# Mutating a minibinder against a DUF1878 protein

The target is a DUF1878 domain-containing protein from *Pueribacillus theae*.

Target sequence: MTWKKRRGKIKMSSLQDKINMLEFHNHLLLKMIDGKKFPFYALIIQKGITKKEMDDVFTLCEEVNQRFEMQQENGLVDEKPLLLHFVGMLNPKLPVKETIIALYEQNYYPALMAKLVDMINKLE

Starting binder: SFEGLSPGEKEEALRRIELKEDLAANREAKREFEFLYEAHRPEPGTEAGKEHEKALKQGIARFDRIERELLAAL

Co-folded model of the target and the binder:
Amino acid sequence: MTWKKRRGKIKMSSLQDKINMLEFHNHLLLKMIDGKKFPFYALIIQKGITKKEMDDVFTLCEEVNQRFEMQQENGLVDEKPLLLHFVGMLNPKLPVKETIIALYEQNYYPALMAKLVDMINKLE
Amino acid sequence: SFEGLSPGEKEEALRRIELKEDLAANREAKREFEFLYEAHRPEPGTEAGKEHEKALKQGIARFDRIERELLAAL
Repeated sequence: MTWKKRRGKIKMSSLQDKINMLEFHNHLLLKMIDGKKFPFYALIIQKGITKKEMDDVFTLCEEVNQRFEMQQENGLVDEKPLLLHFVGMLNPKLPVKETIIALYEQNYYPALMAKLVDMINKLE
Repeated sequence: SFEGLSPGEKEEALRRIELKEDLAANREAKREFEFLYEAHRPEPGTEAGKEHEKALKQGIARFDRIERELLAAL
């Protein structure tokens, strides 16, 4: 945008060069990030997840977490349909187990994520 | 230049590569989902069994919709 406002000095090929440079810089920054501190954000960057797609992931997490808390409050025994719903609605670019662990490690819905990863680990 | 391709042709080639990668990811996610459905199947006739079937139908419909959209974009 600013390049266009500078009287059209920037061609479309020059804009693509700037995009390529930014992509390269993001790759370098990802290598510099200690993934143990921000594993979910690192996964989002690595998988090319957009802001809208990330917002959708958190909307799903919130929906699933509300169902999880209701089940815990009511003493319901079976979270298997909940796990299947989460996996079926999760963005397919995101690997299921890695995403759950990353969300847990960044302290997003930790009780839910701990339960989900436990159920996945029992599958062998 | 990229082996005689114009900037527009390079852009189209990259778009197709990304679409094919997304298609492969969606198909792999569907396979994993179907595996999880069978591995965690609750006792039939229970409320959990009904919820499990509902989750299956919703997930399959979504994977199939995404596949249709990706194939149409190719």

Every structure and binding outcome here comes from prediction, and none from measurement.

## 1. R62Q

After R62Q, the binder is predicted to hold the target far more loosely than does the reference, meaning the best design so far, here the starting one. Binder R62, in helix 2, hydrogen-bonds to the backbone of target G88, M89 and L90 and rests against M89. Arginine suits such a helix end, where carbonyl oxygens lie exposed. Shorter, neutral glutamine may fail to reproduce those bonds, and the variant has no reliable pose.

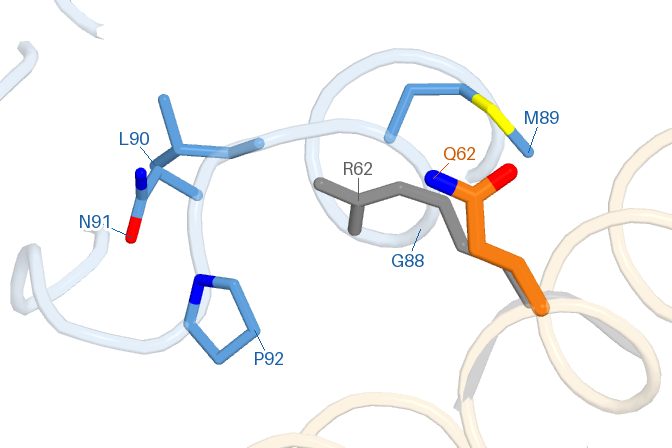
R62Q overlaid on the reference pose near target G88, M89 and L90, with the old side chain gray, the new one orange and target residues blue. The close-ups each come from a single predicted structure, whose polar contacts are dashed; only those that persist from model to model count as bonds in the text.

## 2. E51I/L56V

For the E51I/L56V variant, predicted binding is much worse. In the reference, binder E51 lies against target P81, while binder L56 only grazes target L84. Both replacements branch at the beta carbon, which may destabilize helix 2, but the new complex is too uncertain to interpret.

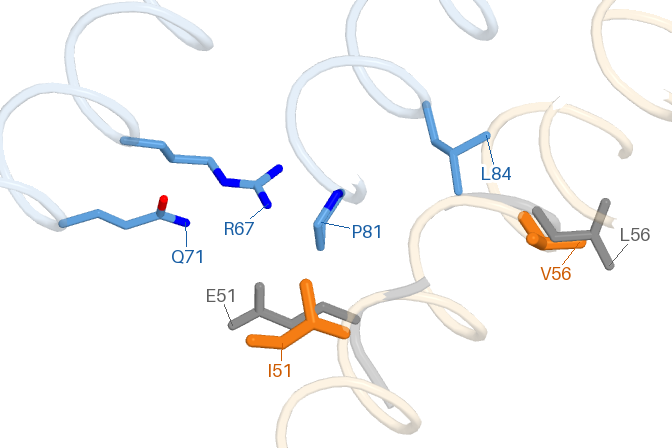
E51I/L56V with target R67, Q71, P81 and L84.

## 3. D22A

Versus the reference, D22A is predicted to be by far the weaker binder. Binder D22, in helix 1, only brushes target K93, yet the variant finds no dependable placement. Lost charge attraction is possible, but so slight a contact does not explain so large a drop.

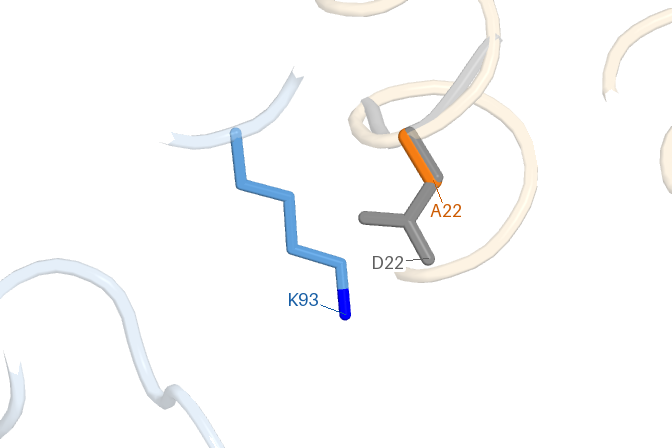
D22A overlaid on the reference pose beside target K93.

## 4. N26F/A39M/R62L

Think of N26F/A39M/R62L as a large downgrade to modelled binding. Binder N26 sits against target P92, and binder A39 just reaches target L123; both become bulkier. Leucine at binder position 62 has no side-chain donor for the target backbone. That is a plausible cause, though the variant docks unreliably and the three effects cannot be separated.

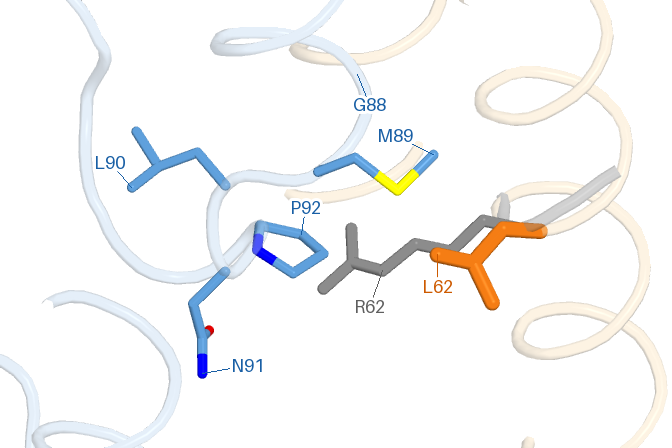
R62L overlaid on the reference pose near target G88 through P92.

## 5. R62K/F63V

R62K/F63V greatly weakens predicted binding. Lysine keeps the charge of binder R62 but lacks its broad array of hydrogen-bond donors. Valine removes the binder ring that covers target G88, where the absence of a side chain allows close packing. Either loss could matter, and no convincing pose emerges.

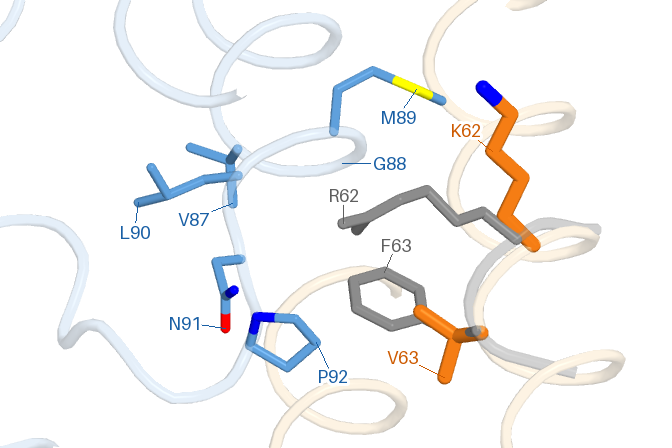
R62K/F63V overlaid on the reference pose near target V87 through P92.

## 6. N26R/E32F/F63T

Swap in N26R/E32F/F63T and the design is expected to bind far more weakly. Binder N26, E32 and F63 originally meet target P92, V96 and G88, respectively. The first two grow and may crowd the target, while the third becomes small and polar. Without a trustworthy pose, the cause stays open.

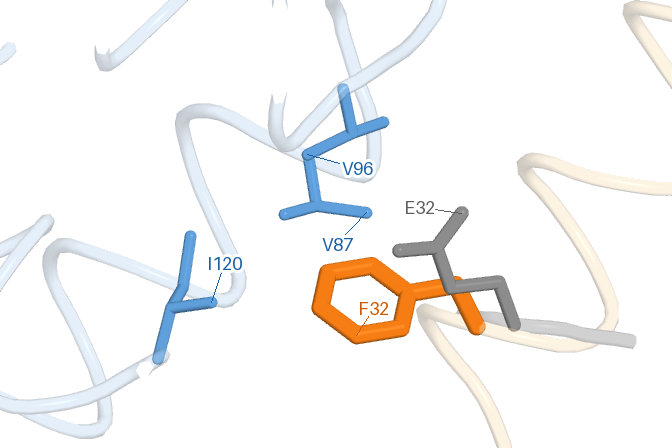
E32F with target V87, V96 and I120.

## 7. A25M/A29V/E32L

After A25M/A29V/E32L, the binder's computed grip is much looser than that of the reference. Binder A25 skims target P92, binder A29 fits against that proline, and binder E32 meets target V96. Larger hydrophobic groups may hold helix 1 away from this surface, although their placement is uncertain.

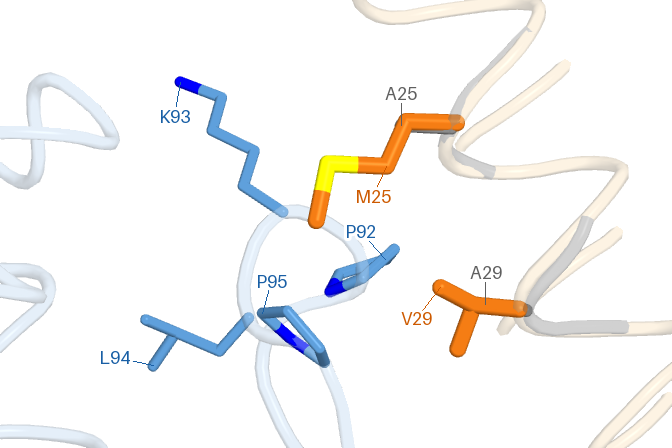
A25M/A29V overlaid on the reference pose near target P92 through P95.

## 8. H52N

For the H52N variant, the interface is predicted to bind better. Binder H52, in helix 2, packs against target K80, P81 and L84, whereas the smaller asparagine only brushes them. Binder loop residue P42 gains contact with target K80, so the loop may settle differently, but the contacts offer no firm explanation. This variant becomes the reference.

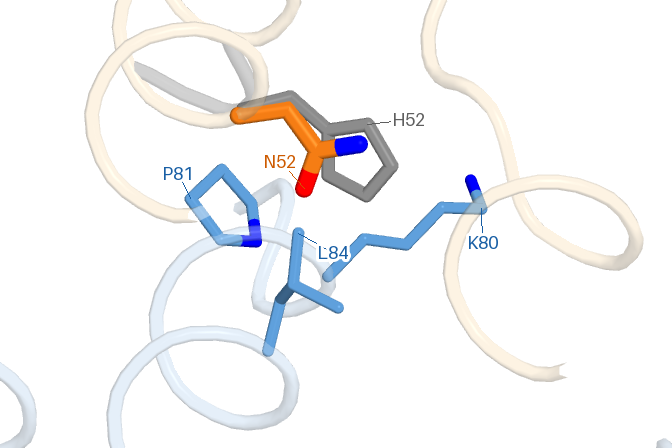
H52N with target K80, P81 and L84.

## 9. R41M/A55V/R62L

Versus the reference, R41M/A55V/R62L is expected to be a much weaker binder. Binder R41 hardly reaches target K80, while binder A55 nestles against target L84 and H85, where valine may fit poorly. R62L again removes the side chain that bonds to the target backbone. No pose is reliable, and no mutation can be singled out.

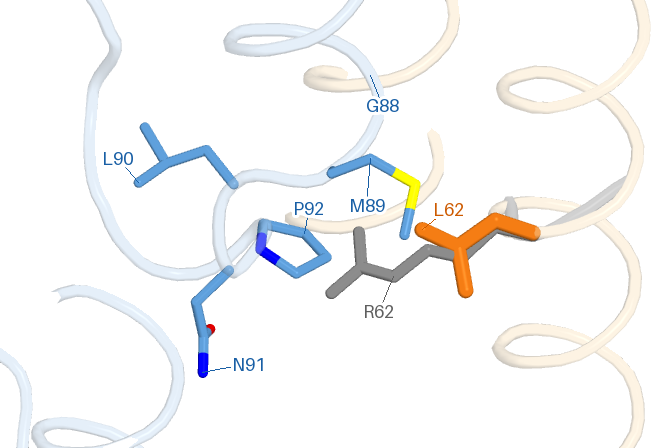
R62L overlaid on the reference pose near target G88, M89 and L90.

## 10. N52Q/A55P

Think of N52Q/A55P as roughly neutral for predicted binding. Binder Q52 restores packing against target K80, P81 and L84, and binder P55 adds target P81 to alanine's contacts. Binder L36 and Y37 gain backbone hydrogen bonds to target K80, but binder H40 and P42 lose their packing on it. Gains and losses may cancel, and the reference is retained.

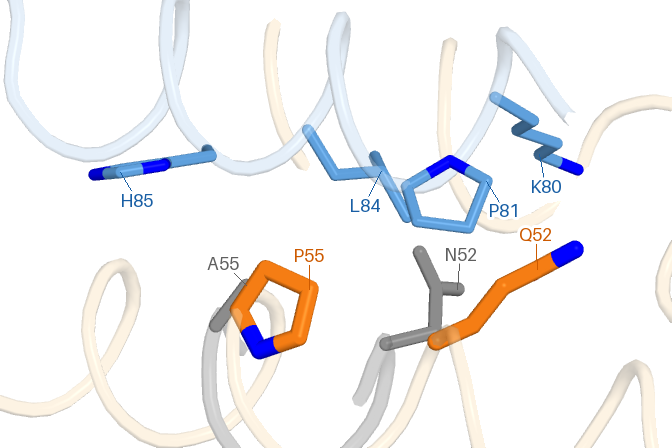
N52Q/A55P with target K80, P81, L84 and H85.

## 11. E18D/H40F/R62N

E18D/H40F/R62N strengthens modelled binding. In the binder's loop, F40 keeps histidine's contacts with target K80 and L123 and adds L83, L84 and M119, a hydrophobic patch suited to a nonpolar ring. Binder N62 retains the hydrogen bond to the target G88 backbone and the packing on M89, so arginine is dispensable in this combination. Binder position 18 makes no persistent contact before or after.

The added packing may explain the gain, but no variant isolates it. All three mutations join H52N in the reference.

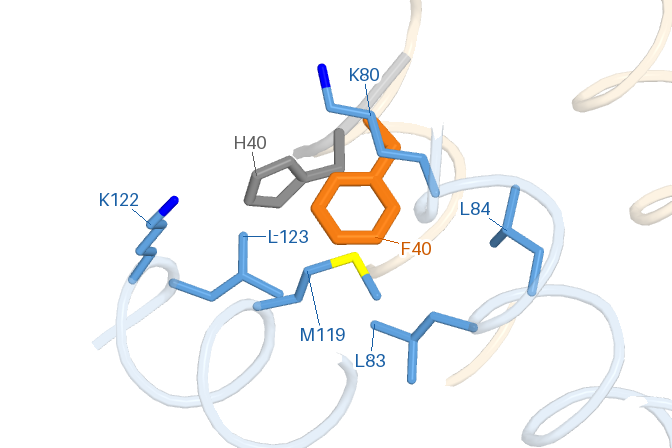
H40F with target K80, L83, L84, M119 and L123.

## 12. Y37W/A39I/N62D

Swap in Y37W/A39I/N62D and the binder ends up far weaker in the prediction. Binder Y37, against target L84, and binder A39, near target L123, both grow. Aspartate at binder position 62 cannot donate asparagine's hydrogen bond to target G88 and may repel the backbone carbonyls. Bulk or charge could be responsible, and the pose is unresolved.

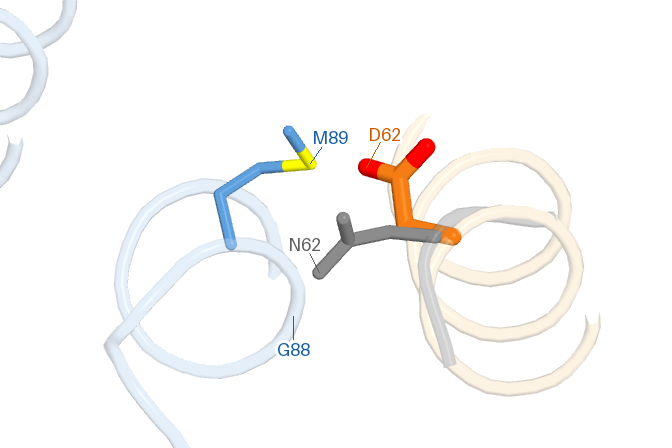
N62D overlaid on the reference pose beside target G88 and M89.

## 13. N52H

After N52H, the binder is predicted to hold on about as tightly as the reference. Either residue contacts target L84, although binder L36 and F40 lose some packing in the variant. Asparagine's earlier advantage thus seems to depend on the surrounding sequence. The reference keeps N52.

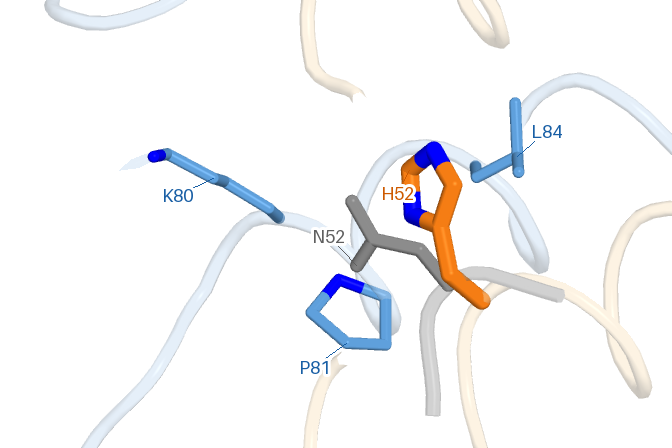
N52H with target K80, P81 and L84.

## 14. A29P

For the A29P variant, computed binding is far worse. Both residues lie against target P92, so the contacts do not explain the drop. Proline lacks the backbone amide hydrogen that a helix relies on, and probably strains helix 1 here.

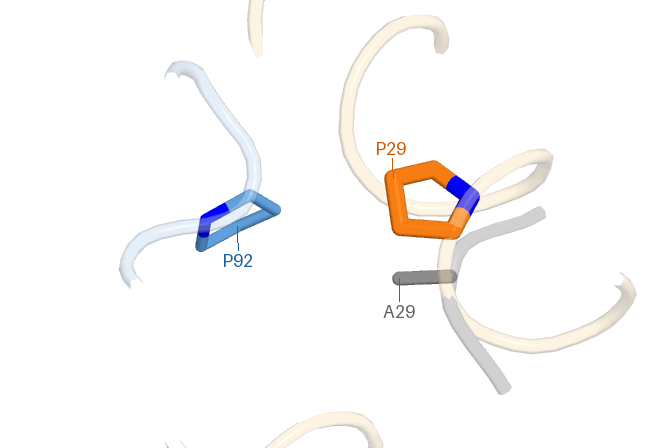
A29P beside target P92.

## 15. L36F/N52H

Versus the reference, L36F/N52H is predicted to be the stronger binder. Binder L36 touches target L83, L84 and V87; F36 gives up L84 but extends to target V96, I120 and L123. Nearby, binder E32 gains contact with target V96, and binder F35 with target L123. Binder position 52 stays against target L84.

Because N52H alone is about neutral on the same reference, the gain probably comes from the larger ring covering more hydrophobic surface. Both mutations are carried forward.

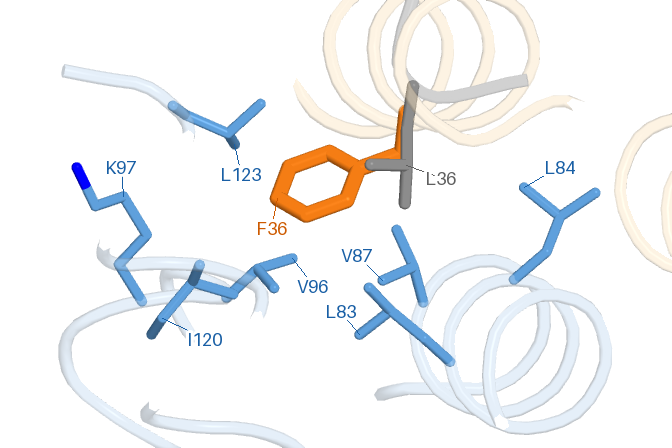
L36F with target L83, L84, V87, V96, I120 and L123.

## 16. A25G/A39P/F40L

Think of A25G/A39P/F40L as a steep downgrade to expected binding. Binder L40 keeps target K80 and L123 but loses L83 and M119. Binder G25 still grazes target P92, while binder P39 loses alanine's light touch on target L123. The pose shifts, and binder E32, F35 and F36 each lose packing. The missing ring may contribute, as may the poor helix-forming tendencies of glycine and proline. The reference stands.

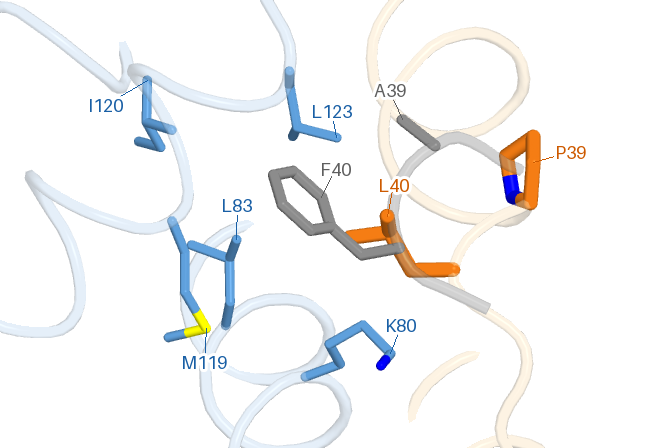
A39P/F40L with target K80, L83, M119, I120 and L123.

## The best design and what the target favors

The best design carries E18D/L36F/H40F/R62N, with position 52 back at histidine, and is predicted to bind far better than the start.

Final binder: SFEGLSPGEKEEALRRIDLKEDLAANREAKREFEFFYEAFRPEPGTEAGKEHEKALKQGIANFDRIERELLAAL

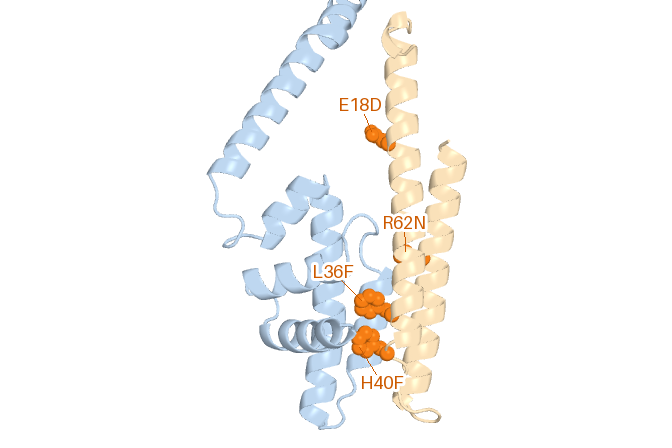
The final complex, with the target pale blue, the binder pale orange and side chains that differ from the start as orange spheres.

The predictions favor large nonpolar rings at binder positions 36 and 40, which together cover target L83, V87, V96, M119, I120 and L123. Binder F33, Y37 and F63 extend this aromatic surface over target L84 and G88.

At binder position 62, they favor a hydrogen-bond donor that fits the target backbone around G88: arginine, or asparagine alongside E18D/H40F. Being a donor is not enough, since glutamine alone fares badly. Combinations containing lysine, leucine or aspartate there also lose. Binder position 52 is more permissive, accommodating histidine, asparagine or, with A55P, glutamine.

The predictions also favor keeping binder D22 near target K93, and the small binder residues A25 and A29 opposite target P92. They disfavor proline at binder position 29, along with the tested combinations that add bulk facing target P92 or shrink binder F40 or F63.